# Side-chain edits at the interface of a nanobody and a SnoaL-like protein

The surface covered by the binder comprised a helical stretch, a neighbouring loop, parts of several strands and the C-terminal tail of a bacterial SnoaL-like domain-containing protein. Much of it was hydrophobic, although the helical stretch also presented an arginine and a glutamine. The binder was a nanobody (VHH) of 121 residues. All structures and binding effects described here were computed; none were measured.

Target sequence: MSQPTSPFSTLARRYLEVFNAGDATRRRALIERLFTPEATYTDPLGSVAGWDGIDTFVAGAQRQFAGLSFELGGQVDGHNHIARFQWRLGQGGASEPVVIGFDVIVTEGERISAVYGFLDKVPA

Starting nanobody sequence: QVQLVESGGALVQPGGSLRLSCAASGFIFDNDVMRWYRQAPGKEREWVAYIIIAINFKSYEDSVKGRFTISRDDARNTVYLQMNSLKPEDTAVYYCAKDEFLSIGDEQASWGQGTQVTVSS

Folding the sequences together gives this model.
Amino acid sequence: MSQPTSPFSTLARRYLEVFNAGDATRRRALIERLFTPEATYTDPLGSVAGWDGIDTFVAGAQRQFAGLSFELGGQVDGHNHIARFQWRLGQGGASEPVVIGFDVIVTEGERISAVYGFLDKVPA
Amino acid sequence: QVQLVESGGALVQPGGSLRLSCAASGFIFDNDVMRWYRQAPGKEREWVAYIIIAINFKSYEDSVKGRFTISRDDARNTVYLQMNSLKPEDTAVYYCAKDEFLSIGDEQASWGQGTQVTVSS
Repeated sequence: MSQPTSPFSTLARRYLEVFNAGDATRRRALIERLFTPEATYTDPLGSVAGWDGIDTFVAGAQRQFAGLSFELGGQVDGHNHIARFQWRLGQGGASEPVVIGFDVIVTEGERISAVYGFLDKVPA
Repeated sequence: QVQLVESGGALVQPGGSLRLSCAASGFIFDNDVMRWYRQAPGKEREWVAYIIIAINFKSYEDSVKGRFTISRDDARNTVYLQMNSLKPEDTAVYYCAKDEFLSIGDEQASWGQGTQVTVSS
């Protein structure tokens, strides 16, 4: 299975760009392109719905994690309308991430309709 | 109803240490953000440290980083602020606050009554 060219890999990278976008107008535009209008997002920190809910959640994450960025932590594995991947939250070029997460995304067409997030590593 | 009670404030000499406690009731720690703020005489309230409970993520204002440590005790429903190497500029009333992770700013924050810390030679 060829991975770097997978549509799911591209989708996962765009998804993380939402969390890394520093400008609120750009972040909102990315959300509207990437998520269906009724999309849901759930992880240990909250459960939200719709573009407004997702935008509010991401803004909160960006404020709480200022100075850190999200990166893919490995290959994106997907089939049909679902994909799973690990992500890492840290200072980038630093060797140790602060948080490691695992997300499952559900697609509807070319957009994300649901996200289910889990945490594999949190700070001690 | 949410109640937050701060304690542990005292008069200490420069270089000393204190541990502040914030006993919470009316909710169980979940996806809350628990924060310490302080307000010195004649100044605006400023944030000091916070902890995102669900993931144990901790952050500190630059002037206290390396000297202060936030922690929690879930069994006692309590958050602590360990303050080491105290300086006169740390003199303030310290407040504990509860927010949700999704909150922007002070909206819906619950506040305690505060505890006085005085650092003086």

Residues were numbered sequentially along each chain, without an antibody numbering scheme. Each design was made by editing the parent sequence, meaning the best sequence found up to that point.

## CDR2 between the target's loop and tail

When Ala54Leu was introduced into the starting sequence, predicted binding improved. In the binder's second complementarity-determining region (CDR2), Ala54 had only grazed Pro44 and Leu45 of the target loop, whereas leucine packed against both. The longer side chain probably filled space beside these nonpolar residues that a methyl group could not reach. The edit was carried forward.

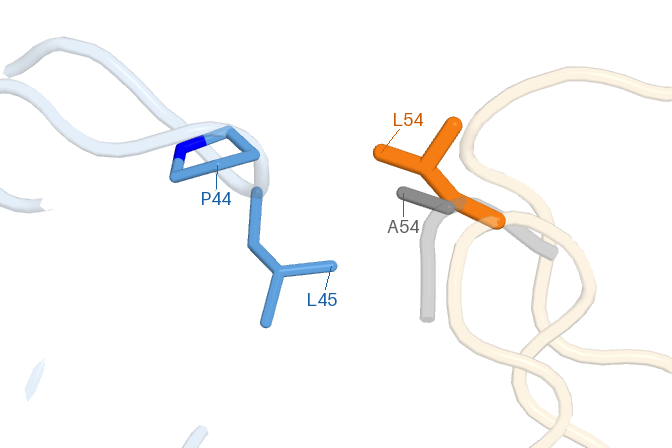
Ala54Leu beside target Pro44 and Leu45, with the old side chain in gray, the new one in orange and target residues in blue. Only one of the repeated predictions is pictured each time, with dashes for its possible hydrogen bonds; a bond that most other predictions lack is treated as absent in the text.

The binder with Ile55Leu was expected to bind far less avidly than the parent sequence. Ile55, also in CDR2, had rested among target Leu45, Phe65, Leu119 and Val122. With leucine, the nanobody adopted a different pose, in which this residue met target Val98 and Pro123. Because the two side chains are isomers, the loss pointed to shape more than to hydrophobicity. The edit was discarded.

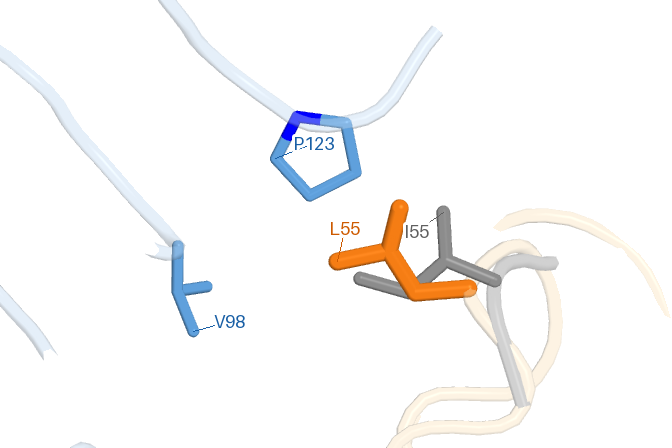
Ile55Leu near target Val98 and Pro123, with the old binder laid onto the new pose.

## The helical face and its hydrophobic flank

The prediction for Phe57Ser together with Phe101Trp was a large weakening of binding. The binder's Phe57, in CDR2, had lain against target Phe65, Leu68 and Val98, while Phe101 in CDR3 had contacted target Leu45, Phe57, Ala61, Gln64 and Phe65. The edited binder could not be placed reliably. Removing one ring or enlarging the other could each have spoiled the fit, and neither edit was kept.

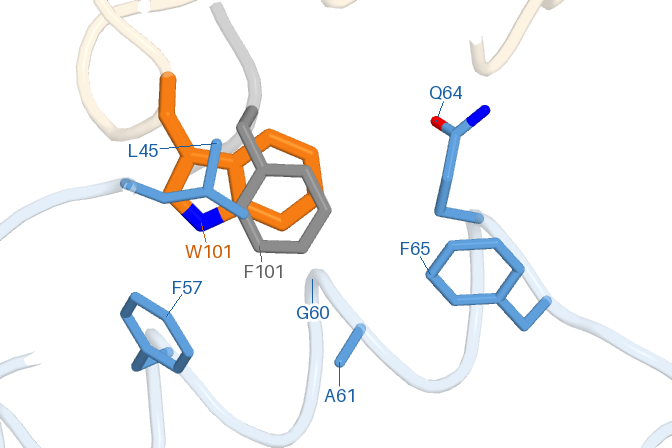
Phe101Trp with target Leu45, Phe57, Gly60, Ala61, Gln64 and Phe65.

The Phe101Tyr variant was predicted to bind about as well as the parent sequence. Tyrosine preserved the packing against target Leu45, Phe57 and Gln64, though not against Ala61 and Phe65. The site thus seemed to tolerate a hydroxyl on the ring without profiting from it, and phenylalanine stayed.

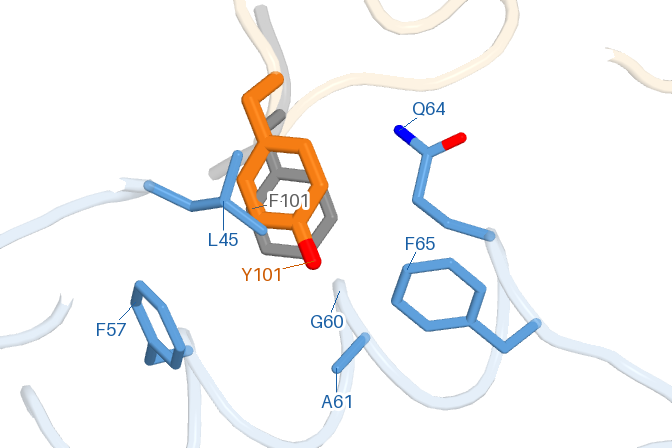
Phe101Tyr with target Leu45, Phe57, Gly60, Ala61, Gln64 and Phe65.

Introduced into the parent sequence, Arg35Gln produced a loss in computed binding. Arg35 in CDR1 had hydrogen-bonded to target Gln64, whereas the shorter glutamine found no lasting partner. Binder Phe101 also lost its packing against target Phe65, and binder Ser103 its backbone hydrogen bond to target Arg63. Although Arg35 had lain near the like charge of Arg63 in the starting model, its reach apparently outweighed any repulsion, and it was retained.

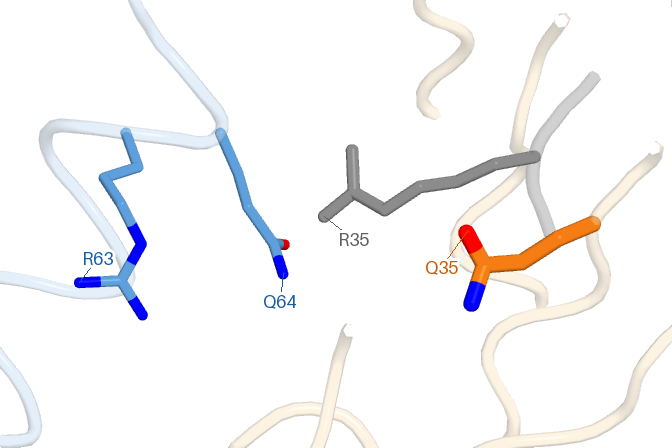
Arg35Gln beside target Arg63 and Gln64.

With the parent sequence as the baseline, Ile55Leu combined with Phe57Tyr sharply lowered predicted affinity. The original CDR2 residues had shared target Phe65, with Ile55 extending to Leu45, Leu119 and Val122, and Phe57 to Leu68 and Val98. No dependable pose emerged for the design, which was set aside. Since Ile55Leu alone had already been very costly, little could be concluded about the tyrosine.

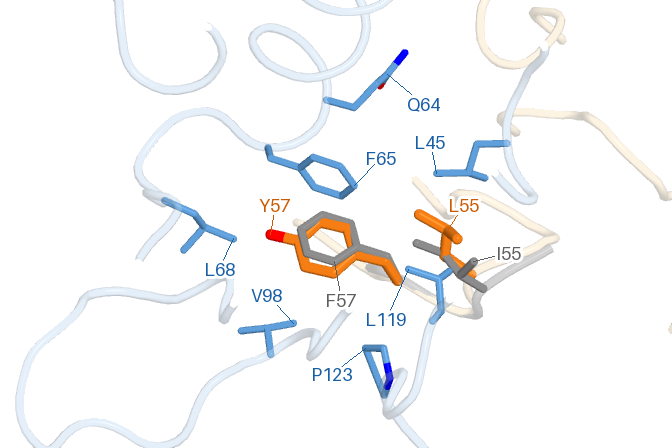
Ile55Leu and Phe57Tyr laid onto the earlier design's pose, near target residues including Leu45, Phe65, Leu68 and Val98.

When Leu54Phe and Asp99Thr were introduced together, modelled binding was greatly weakened. Leu54 had covered target Pro44 and Leu45, while Asp99 in CDR3 had made no persistent contact. The new complex was too uncertain for contacts to be assigned. A rigid ring might have crowded the target loop, but this design could not separate the two edits, and the parent sequence stood.

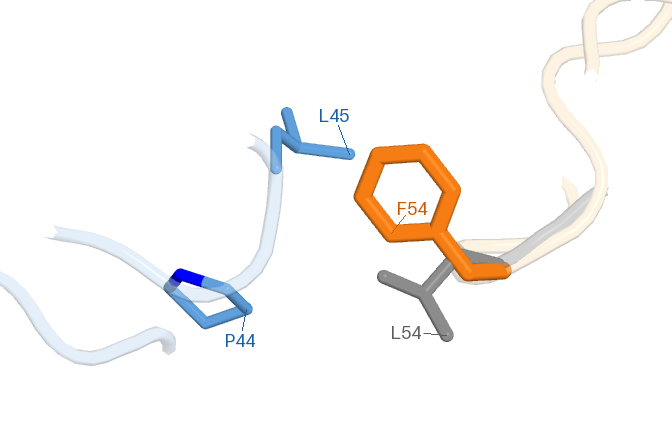
Leu54Phe laid onto the earlier design's pose, beside target Pro44 and Leu45.

## Around target Arg63 and Gln64

The binder with Tyr50Leu was expected to bind more avidly than the parent sequence. Tyr50 in CDR2 had packed against target Gln64 and hydrogen-bonded to its backbone, whereas leucine scarcely reached it. New contacts appeared elsewhere, however. Binder Val33 settled against Gln64, and target Arg63 gained a backbone hydrogen bond with binder Gly105 and a salt bridge with binder Asp106. Removing the bulky ring may have let the surrounding loops sit more closely on the helix. Leu50 joined Leu54 in the parent sequence.

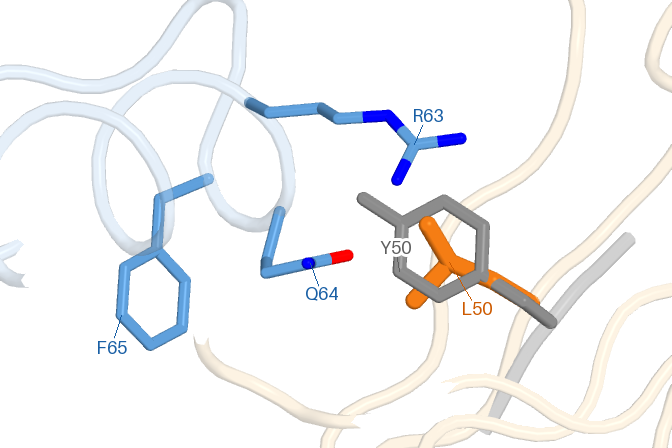
Tyr50Leu beside target Arg63, Gln64 and Phe65.

The prediction for Asp106Trp was weaker binding. In place of the salt bridge between this CDR3 aspartate and target Arg63, tryptophan made only a glancing contact, and the backbone hydrogen bond from binder Gly105 disappeared too. New packing of binder Leu102 against target Val48 evidently did not compensate. A carboxylate seemed the better partner for the positively charged arginine, and Asp106 was kept.

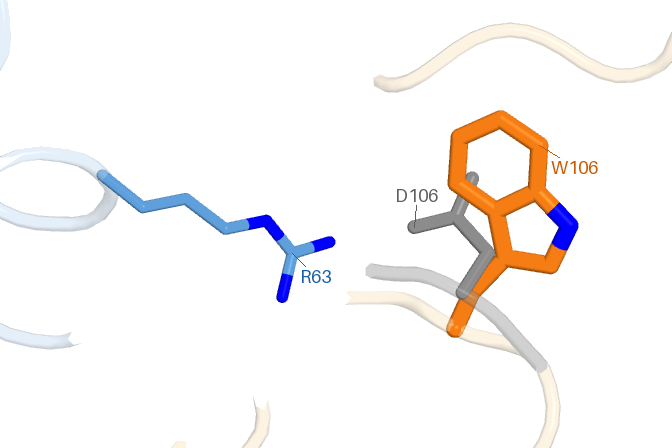
Asp106Trp beside target Arg63.

## The C-terminal tail and the adjoining patch

The Ile55Leu variant, now made in the presence of Leu50, was predicted to bind less tightly than the parent sequence. Leucine kept the contacts of isoleucine with target Leu45, Phe65 and Val122 and added Leu119, but binder Gly105 lost its backbone hydrogen bond to target Arg63. The altered branching may have shifted the way the binder sat, and the edit was not adopted.

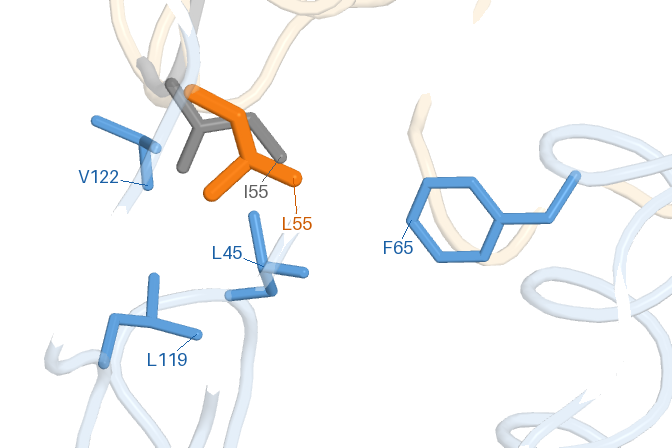
Ile55Leu among target Leu45, Phe65, Leu119 and Val122.

Introduced into the parent sequence, Asn56Met produced a large loss in computed binding. Asn56 in CDR2 had hydrogen-bonded to the backbone of Ala124, the target's terminal residue. Methionine, whose side chain cannot donate such a bond, merely brushed target Pro123 and Ala124, and the salt bridge from binder Asp106 to target Arg63 was also lost. The amide probably tethered the tail, and it was retained.

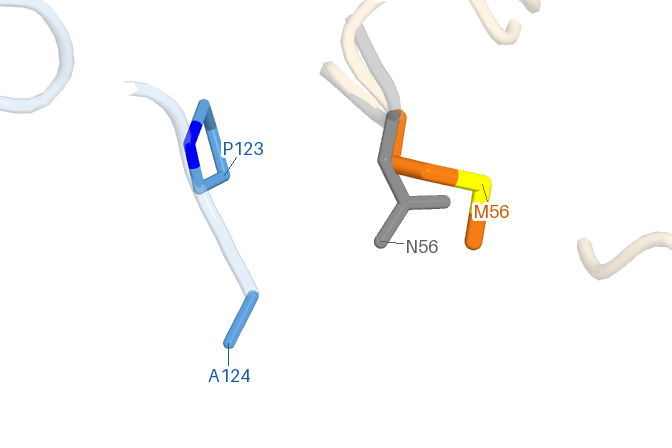
Asn56Met beside target Pro123 and Ala124.

With the parent sequence as the baseline, Ile55Leu together with Ser103Ala greatly lowered predicted affinity. Leu55 touched target Leu45 and Phe65 but exchanged Val122 for Leu119. In CDR3, Ser103 had bonded to target Arg63 through both backbone and side chain, whereas alanine held no stable contact. Binder Asp99 also lost a salt bridge to Arg63, and binder Phe101 lost its backbone hydrogen bond to target Gln64 and its packing against Phe65. The decline exceeded that of Ile55Leu alone in the same parent sequence, suggesting that alanine added to the damage. Both edits were dropped.

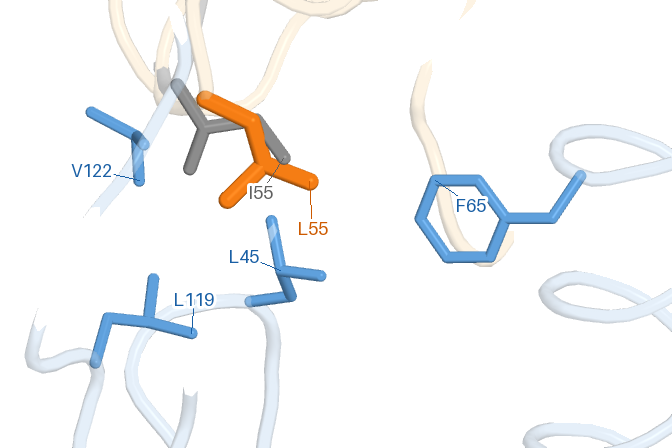
Ile55Leu with target Leu45, Phe65, Leu119 and Val122.

## The helix and the neighbouring loop

When Ile104Thr and Gly105Ser were introduced into CDR3, predicted binding improved. Position 104 still packed against target Ala59 and position 105 still made its backbone hydrogen bond to target Arg63, while binder Asp106 lost its salt bridge. These contacts did not explain the gain. A more polar residue at 104 or a less flexible backbone at 105 might have helped, but neither was tested alone. Both edits were carried forward.

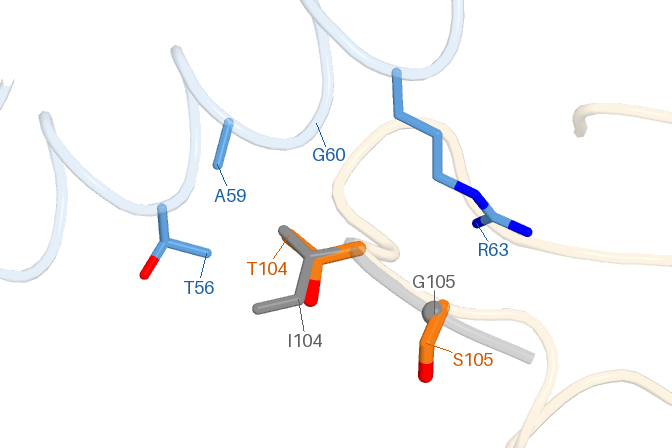
Ile104Thr and Gly105Ser along target Thr56, Ala59, Gly60 and Arg63.

The binder with Ile55Leu was expected to bind less avidly than this updated parent sequence. Both isomers contacted target Leu45, Phe65 and Val122, so no change of partners accounted for the loss. Isoleucine, which branches closer to the backbone, may have fitted the patch more closely or steadied CDR2, and it remained in place.

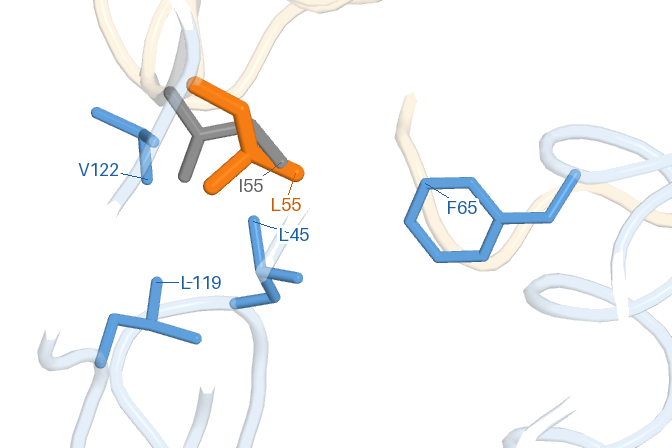
Ile55Leu near target Leu45, Phe65, Leu119 and Val122.

The prediction for the reversion Leu50Tyr was weaker binding. Where leucine had hardly met target Gln64, tyrosine recovered both its packing and its hydrogen bond to that residue's backbone. In exchange, Gln64 lost its contact with binder Val33 and a backbone hydrogen bond with binder Ser103. This supported the inference that tyrosine made its own contacts at the expense of its neighbours, and Leu50 was kept.

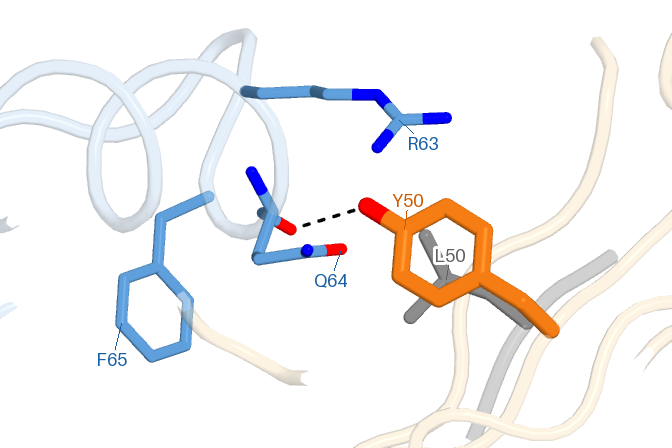
Leu50Tyr beside target Arg63, Gln64 and Phe65.

The Leu54Pro variant was predicted to bind far less tightly than the parent sequence. Proline kept the contact with target Leu45 but not with Pro44, and binder Ser103 lost its hydrogen bonds to target Arg63 and Gln64. With its short reach and constrained backbone, proline may have both uncovered the target loop and distorted CDR2. The edit was discarded.

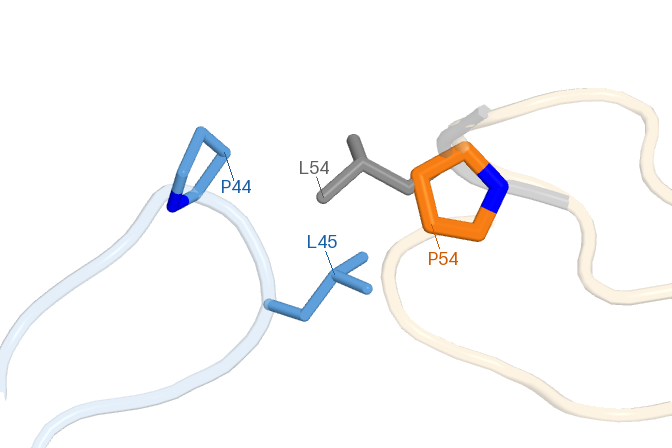
Leu54Pro beside target Pro44 and Leu45.

Introduced into the parent sequence, Asp99Thr produced a gain in computed binding. Asp99 had formed a salt bridge with target Arg63, whereas threonine had no regular contact with the target. Arg63 paired with binder Asp106 instead and gave up its hydrogen bonds to binder Ser103. Removing one of two competing carboxylates may have allowed a more favorable arrangement around the arginine. The edit was carried forward. It also cast suspicion on Leu54Phe in the earlier paired design, although the parent sequences differed.

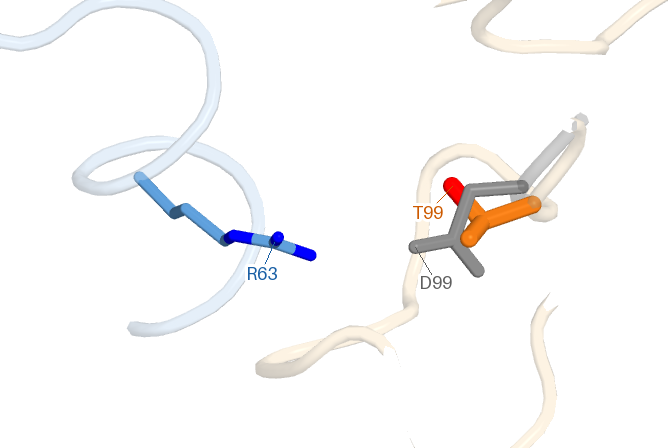
Asp99Thr near target Arg63.

With the parent sequence as the baseline, Asn31Val lowered predicted affinity. Asn31 in CDR1 had both packed against target Leu45 and hydrogen-bonded to its backbone. Valine preserved only the packing, and binder Phe57 lost contact with target Pro123. Even this hydrophobic loop therefore seemed to benefit from a polar partner for its main chain, and Asn31 was retained.

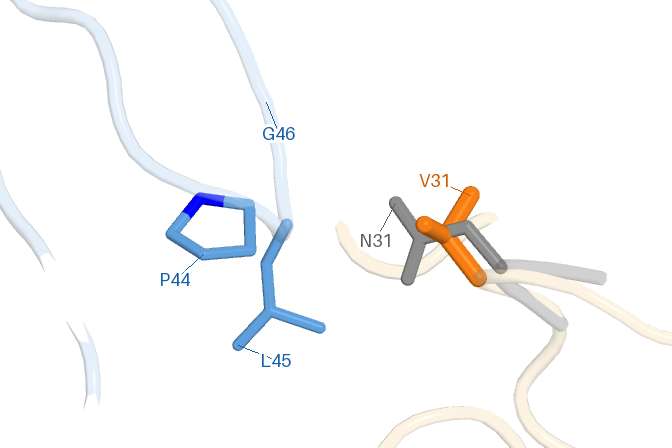
Asn31Val beside target Pro44, Leu45 and Gly46.

## The interface as a whole

The best design overall carried Tyr50Leu, Ala54Leu, Asp99Thr, Ile104Thr and Gly105Ser. It was predicted to bind far better than the starting nanobody, and its interface was modelled with confidence.

Final nanobody sequence: QVQLVESGGALVQPGGSLRLSCAASGFIFDNDVMRWYRQAPGKEREWVALIIILINFKSYEDSVKGRFTISRDDARNTVYLQMNSLKPEDTAVYYCAKTEFLSTSDEQASWGQGTQVTVSS

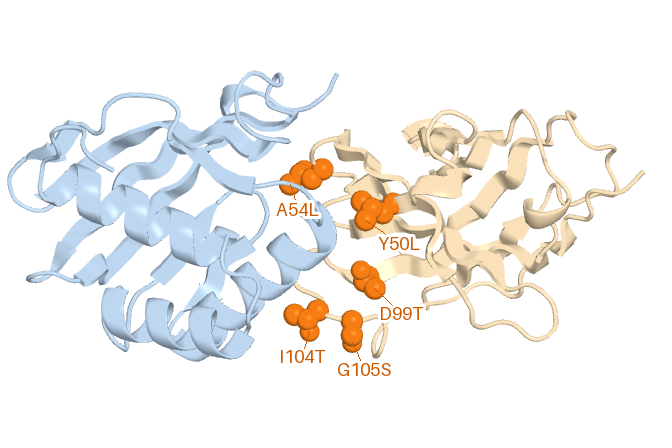
The whole final complex, with the target in pale blue, the binder in pale orange and side chains that differ from the start as orange spheres.

On the hydrophobic surface, the predictions favored side chains of particular shapes. These were leucine at binder position 54, against target Pro44 and Leu45, and isoleucine at 55, among target Leu45, Phe65 and Val122. The binder's Phe57 and Phe101 completed the packing around target Phe65. Tyrosine served about equally at 101, while position 57 was never edited alone.

Among the polar contacts, the predictions favored binder Asn31 and Asn56 as partners for the backbone of the target's loop and tail, Arg35 for target Gln64, and Asp106 for target Arg63. Beside the helix, they preferred leucine to tyrosine at binder position 50 and threonine to aspartate at 99, along with Ser103 and the pair Thr104 and Ser105.

The edits to avoid, by the same predictions, were leucine at 55, proline and possibly phenylalanine at 54, glutamine at 35, and the hydrophobic replacements tried at 31, 56 and 106. A direct contact was not always worth keeping: at positions 50 and 99, giving one up accompanied better predicted binding as other binder residues engaged the target helix.